The target is an ester cyclase from Chloroflexota: MAPGRGRKMSKENKDIVRRFLTELQNNKNLEIINELVSDDFVGHTAEIRGTAELKKVVGDNLSAFPVATITIEAQASEDDLVFTRYTTEGVHEGVYRGVAPTMEPVSYTVDTIHHLAGGKITEGWRIVDRLDIVHQIGAVT

The starting antibody Fv, numbered sequentially along each chain: VH: QVQLVQSGAEVKKPGASVKVSCETSGYIFTDYGISWVRQAPGHGLEWMGWIKPDNGKTNYAQKLQGRVTMTTDTSTSTAYMELRSLRSDDTAVYYCARVRGLFLKLDYWGQGTLVTVSS VL: DIQMTQSPSSVSASVGDRVTITCRASQGVRSYLAWFQHKPGKAPKLLIYAAKRLQSGVPSRFSGSGSGTDFTLTISSLQPEDFATYYCQQNDDKRLTFGQGTRLEIK

Computed backbone of the complex, before any changes:
Amino acid sequence: MAPGRGRKMSKENKDIVRRFLTELQNNKNLEIINELVSDDFVGHTAEIRGTAELKKVVGDNLSAFPVATITIEAQASEDDLVFTRYTTEGVHEGVYRGVAPTMEPVSYTVDTIHHLAGGKITEGWRIVDRLDIVHQIGAVT
Amino acid sequence: QVQLVQSGAEVKKPGASVKVSCETSGYIFTDYGISWVRQAPGHGLEWMGWIKPDNGKTNYAQKLQGRVTMTTDTSTSTAYMELRSLRSDDTAVYYCARVRGLFLKLDYWGQGTLVTVSS
Amino acid sequence: DIQMTQSPSSVSASVGDRVTITCRASQGVRSYLAWFQHKPGKAPKLLIYAAKRLQSGVPSRFSGSGSGTDFTLTISSLQPEDFATYYCQQNDDKRLTFGQGTRLEIK
């Protein structure tokens, strides 16, 4: 393997994931999934299969926090994996996990891992502290 | 480490223009906005405007509309603020600040640039 | 334009005191309200965003409350480094309007 070839693929893969996350979350562009995500996508954390299910899950999250913005804090890559830490800021204006809108501001960290092949995202993992979100919106005592 | 480093102090005559630079490092320049804020002696903070480096979109304070231009150079990660038709009450310390996220947080600031307008 | 009015204009206090500063918007700004600390010769520092969220690295003695038009910054136990000028700032209309400032001085 030539030196620097892995770095070019690494940078390209990070750029794909960055574009995916920012288009999806900041621009609310669900159609970016058709462009950047493989039809046979597997989301491991929420047991998502395929792009249609991914669109439904993301759409539900966007409904809970329709005014939200992410900021990417860091990215790293190894082989075909991209690791991204980002912060989500939003306002609880929709139903979140059964909790009616509270209008409370939220700010929370999300960690993701994405696997890429042929310039497309094929697998994903998403880690978020949902109890922290529930505490921020005042739904637990 | 995030840094915003501004150009040095300026002395100008009324009617002239000034262009203050804000060179950024330690983050992806196009991911964040840049806001400009000034403080005249004996006065509070005054917002001047912001610019989004990714598309060049600007939003200026109504008071300064027509006199201010904000630009960026993404190749050098540098923001610029130009104020024209200077008056003595434009004497102030001028700050740039990074704009982050939904709540438009001004989380990192430049060191300030003193602009003195005197006849 | 939305106008932000702070009260009081200045306050004298001693180390250990509880200090409260208020800010009123000329129209509702929901919770899109920030608080800044500004010391002479230094850049302003973000303390609170979204009316009540503490910025990373800011001591927990600072807190914010309010929504709509009326907002409060509280310092629960004043420290020597807290003597400064404090500004509220709204951004509900994507224009960043500051209050006129409140100067906190040592008694």

Every structure and binding effect described here was predicted by computation, and none was measured.

The first step, heavy-chain L102->H + light-chain R53->K, produced tighter predicted binding. In CDR-H3, H102 kept leucine's contacts with target V67, E89 and G90 and added hydrogen bonds to V67 and T69. In CDR-L2, arginine had only rested against target Q136, whereas lysine hydrogen-bonded to it and lay along P105, V106 and S107. Either substitution could explain the gain. This design became the reference, the best so far, on which later steps were built and judged.

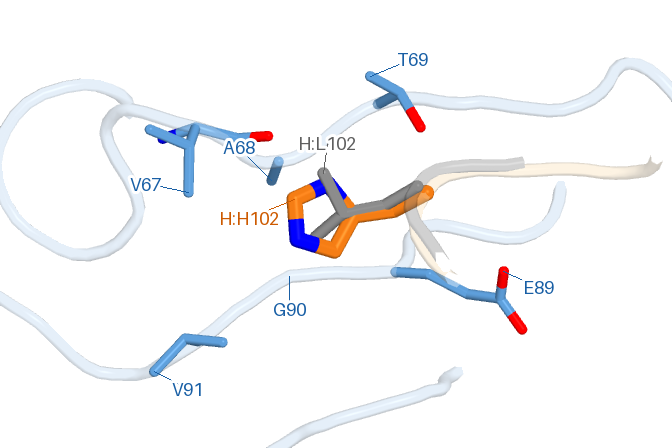
Heavy-chain L102->H, with the old side chain gray, the new one orange and target residues including V67, T69 and E89 blue. Each close-up shows one of several predicted models, with close polar atoms joined by dashes; the text goes by what most predictions agree on, which may be fewer bonds.

With heavy-chain R100->K + light-chain Y32->G + light-chain Y49->K in place, predicted binding fell sharply. R100 had formed a salt bridge with target E73, Y32 had touched target V91, and framework Y49 had hydrogen-bonded to target S107. The variant could not be placed reliably, so its contacts were unknown, though losing two aromatic rings was a plausible cost.

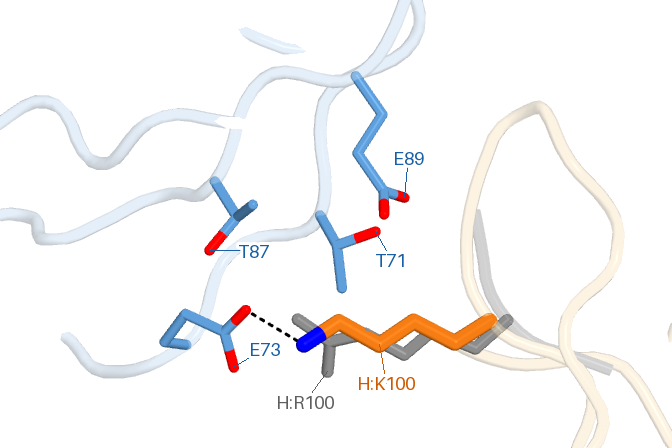
Heavy-chain R100->K beside target T71, E73, T87 and E89.

Heavy-chain R100->H + heavy-chain F103->M + light-chain Y32->S was strongly unfavorable for computed binding. No dependable complex emerged. The F103 ring had covered target E89, G90, V91 and P105, which flexible methionine might do poorly, and a mostly neutral histidine was unlikely to preserve the salt bridge to E73.

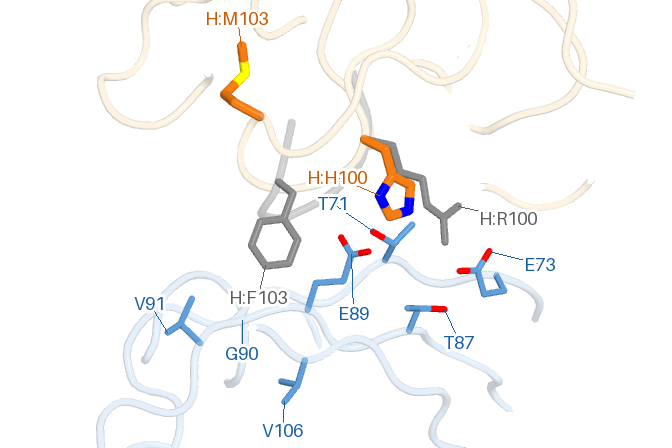
Heavy-chain F103->M + R100->H, overlaid on the reference pose near target E73, E89 and V91.

Light-chain S31->V stabilized the modelled complex and joined the reference. Both side chains at this CDR-L1 position sat against target P105, so no new contact explained the gain. Valine's nonpolar branches probably suited the proline ring better than a hydroxyl did.

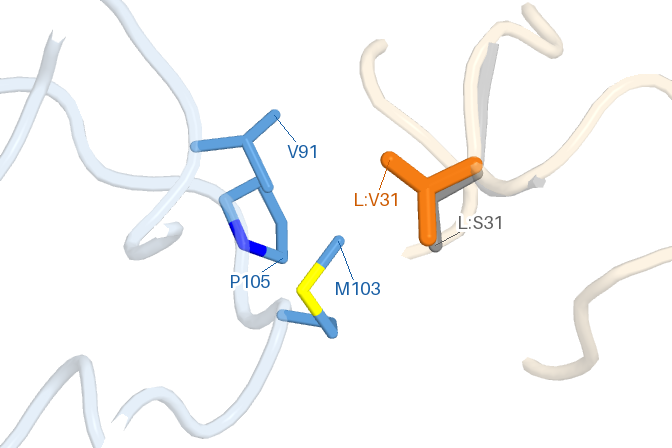
Light-chain S31->V beside target V91, M103 and P105.

What heavy-chain Y32->A + K105->Y produced was much weaker predicted binding. Alanine in CDR-H1 no longer reached target T71. Tyrosine in CDR-H3 still touched and hydrogen-bonded to target E89, but lacked the charge for lysine's salt bridge. Heavy-chain H102 also lost its backbone hydrogen bond to target T69. Any of these losses could have contributed.

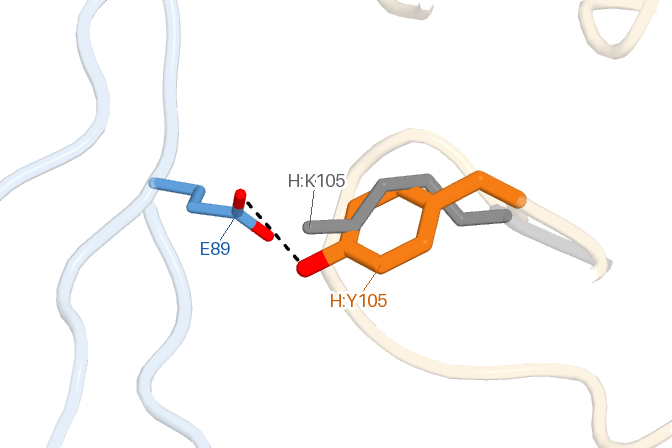
Heavy-chain K105->Y next to target E89.

With heavy-chain I28->Y + R100->G + H102->K, computed binding dropped steeply. Y28 made fuller contact with target R18 than isoleucine had, but glycine gave up both the packing against target T71 and the salt bridge to E73. K102 held on to target V67 and E89 while losing G90 and T69. The losses in CDR-H3 apparently outweighed the added contact.

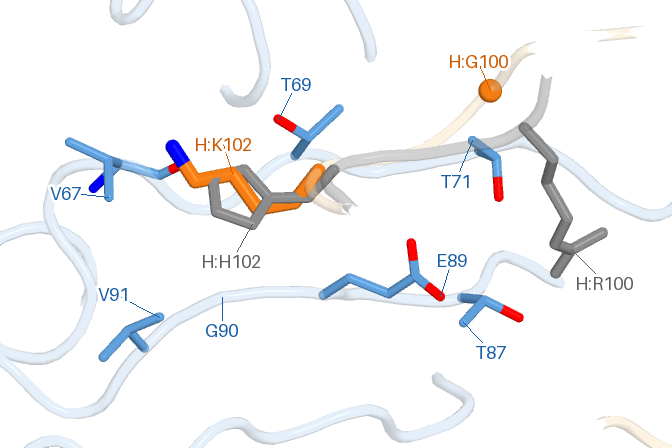
Heavy-chain H102->K + R100->G near target V67, T69, T71 and E89.

Heavy-chain G101->R + heavy-chain F103->L + light-chain Y49->F was predicted to be highly unfavorable. G101 had grazed target T69, T71 and E89, perhaps leaving no room for arginine. Leucine removed the ring lying over target V91 and P105, while Y49 had been only lightly engaged. Without a trustworthy pose, these explanations remained guesses.

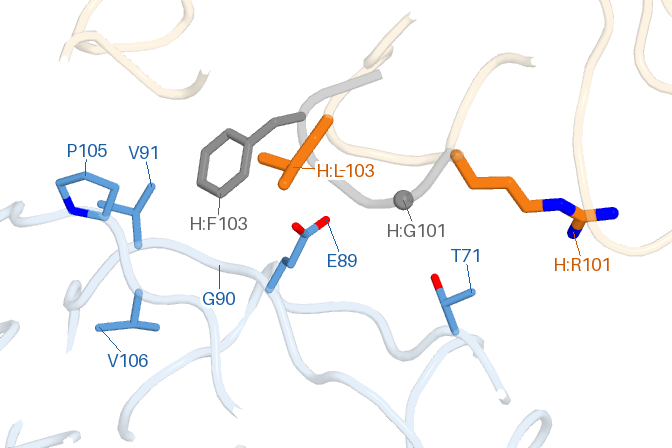
Heavy-chain F103->L + G101->R, superimposed on the reference pose by target T71, E89, V91 and P105.

Heavy-chain K105->Y + light-chain Y49->S greatly destabilized the computed complex, leaving its geometry uncertain. Y49 had only brushed target E89 and S107, whereas K105 had paired with the E89 carboxylate. This second setback involving K105->Y suggested that the charge mattered, although the substitution was never tested alone.

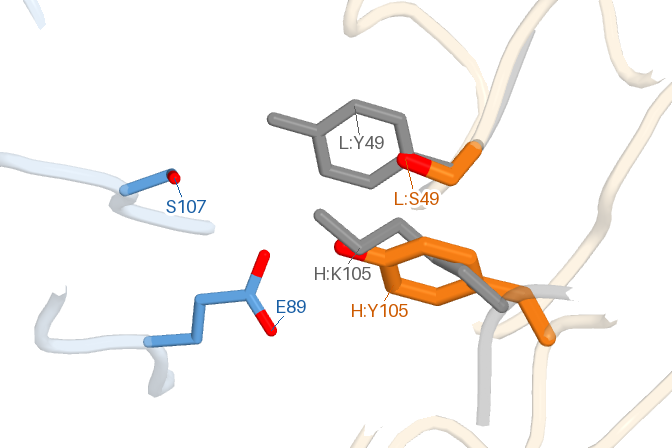
Heavy-chain K105->Y + light-chain Y49->S, placed on the reference pose with target E89 and S107.

Heavy-chain K57->E + R100->Y + H102->L produced tighter predicted binding and became the new reference. Y100 traded the salt bridge for hydrogen bonds to target E73 and T87, and spread across T71, E73 and E89. Restoring leucine at 102 gave up the hydrogen bonds to target V67 and T69, and heavy-chain F103 slipped off G90. Position 57, in CDR-H2, had no lasting contact before or after. Tyrosine, with a ring to cover the strands and a hydroxyl for their polar side chains, was the likeliest contributor, but it was not isolated.

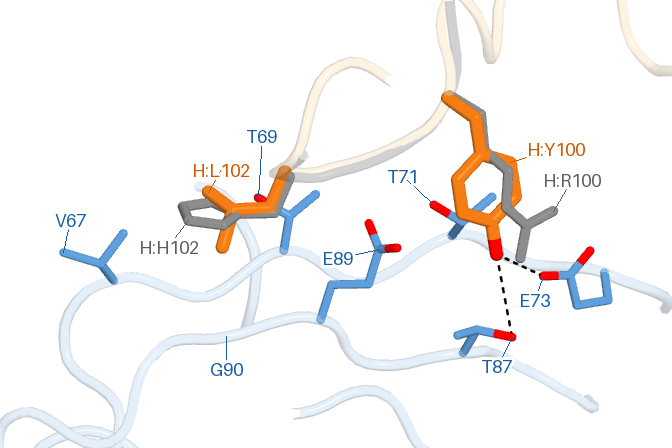
Heavy-chain H102->L + R100->Y among target V67, T71, E73, T87 and E89.

With heavy-chain Y100->N + F103->V in place, expected binding fell far below the reference. No reliable arrangement was found. Both substitutions swapped rings for smaller side chains, which probably could not span the target surface from T71 and E73 across to V91 and P105.

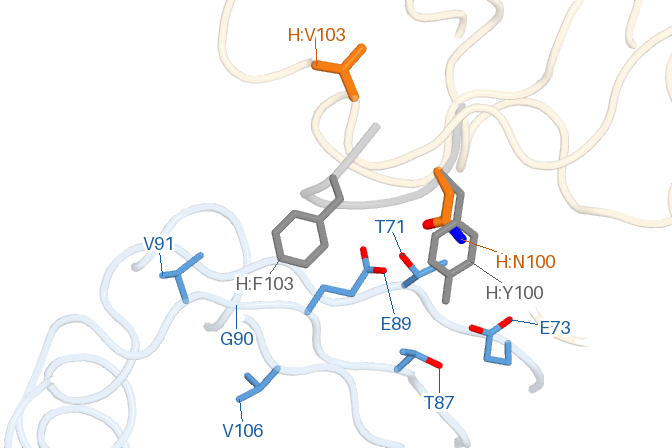
Heavy-chain Y100->N + F103->V, overlaid on the reference pose near target E73, T87, E89 and V91.

Heavy-chain Y32->N + light-chain K52->R was unfavorable for predicted binding. Asparagine lost tyrosine's contact with target T71. Arginine kept the salt bridge to target E104 but not the packing against P105, which also lost its contact with light-chain V31 and its hydrogen bond from light-chain K53. Conserving the charge had not conserved the surrounding fit.

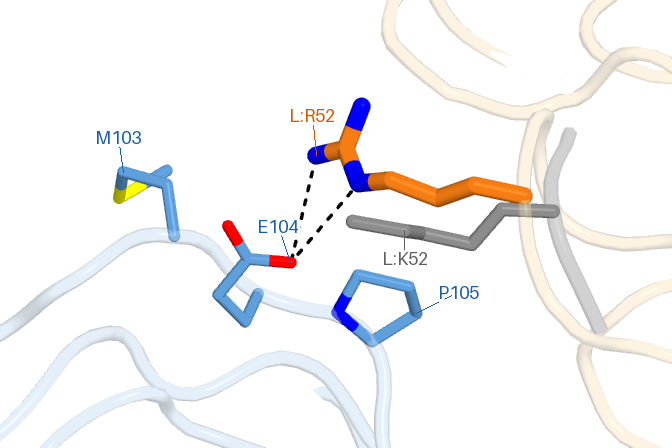
Light-chain K52->R beside target M103, E104 and P105.

Heavy-chain D31->V + L102->F severely destabilized the modelled complex. Valine abolished the CDR-H1 salt bridge to target R18, while phenylalanine merely reproduced leucine's contacts. Heavy-chain F103 regained target G90, but light-chain V31 lost target P105 and light-chain K53 lost its hydrogen bond there. The missing charge pair was a reasonable suspect, as was the extra bulk.

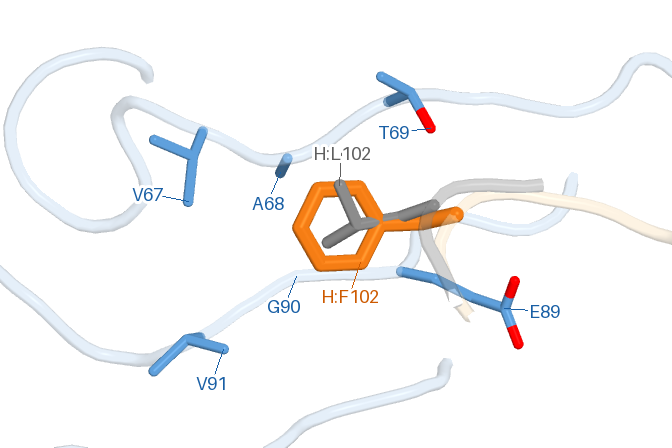
Heavy-chain L102->F near target V67, E89 and G90.

Heavy-chain K105->P + light-chain K53->R gave far weaker computed binding, with no credible placement on the target. Proline could not pair with target E89 and may have distorted CDR-H3. Returning to arginine also put lysine's hydrogen bonds to target P105 and Q136 at risk.

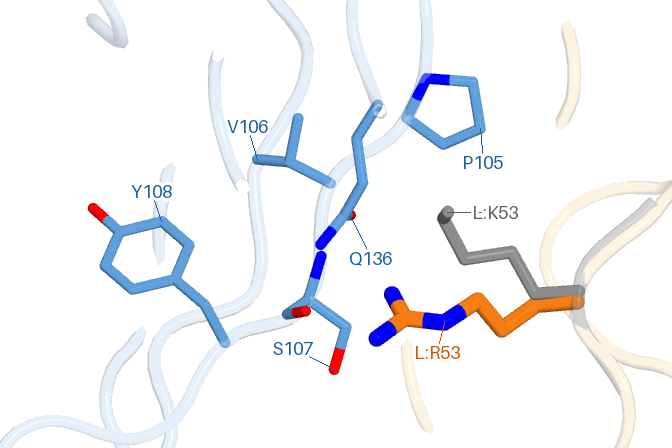
Light-chain K53->R, superimposed on the reference pose by target P105, V106, S107 and Q136.

With heavy-chain F103->K + light-chain Y32->W + light-chain A50->F, predicted binding declined drastically. The complex was too uncertain to read contacts from. Lysine put a charge where phenylalanine had met nonpolar target V91 and P105. The two enlarged light-chain residues, previously near V91 and P105 respectively, may have crowded the same patch.

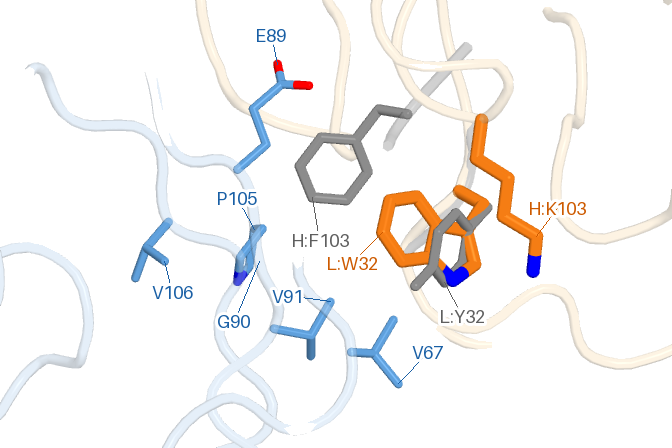
Heavy-chain F103->K + light-chain Y32->W, placed on the reference pose with target V67, E89, V91 and P105.

Light-chain A50->Y was very unfavorable for modelled binding. Alanine had sat against target P105. Tyrosine reached G90 and V91 as well, but the antibody shifted. Heavy-chain Y32 and Y100 lost target T71, and Y100 lost its hydrogen bond to E73. Heavy-chain I28 met target R18, while heavy-chain D54 hydrogen-bonded to target N27 but approached the like-charged E23. The ring seemed too large for the original fit.

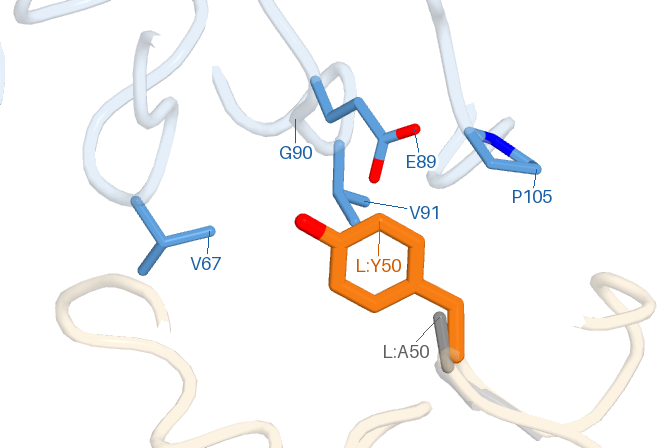
Light-chain A50->Y near target G90, V91 and P105, with the reference antibody laid onto the variant's pose.

The best design carried heavy-chain K57->E + R100->Y and light-chain S31->V + R53->K. It had a confidently modelled interface and was predicted to bind far better than the start: VH: QVQLVQSGAEVKKPGASVKVSCETSGYIFTDYGISWVRQAPGHGLEWMGWIKPDNGETNYAQKLQGRVTMTTDTSTSTAYMELRSLRSDDTAVYYCARVYGLFLKLDYWGQGTLVTVSS VL: DIQMTQSPSSVSASVGDRVTITCRASQGVRVYLAWFQHKPGKAPKLLIYAAKKLQSGVPSRFSGSGSGTDFTLTISSLQPEDFATYYCQQNDDKRLTFGQGTRLEIK

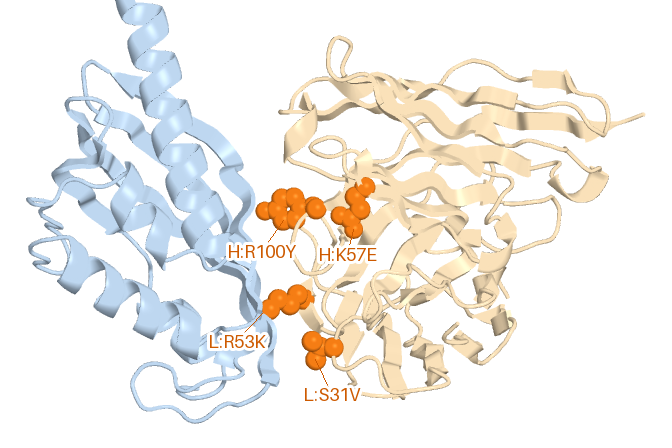
The final complex, with the target pale blue, the antibody pale orange and side chains that differ from the start as orange spheres.

On the heavy chain, the predictions favored a CDR-H3 that covered the target's strands: tyrosine at 100 against T71, E73 and T87, leucine or histidine at 102 with a backbone hydrogen bond to E89, and phenylalanine at 103 over V91 and P105. The favored designs also kept heavy-chain Y32 on target T71 and two charge pairs, heavy-chain K105 with target E89 and heavy-chain D31 with target R18.

On the light chain, they favored a close fit around target P105, with valine at 31, a small alanine at 50, and lysines at 52 and 53 reaching target E104 and Q136. The clearest thing to avoid was bulk at light-chain 50. Removing the interface aromatics or breaking those charge pairs was also disfavored, though that evidence came only from combined substitutions.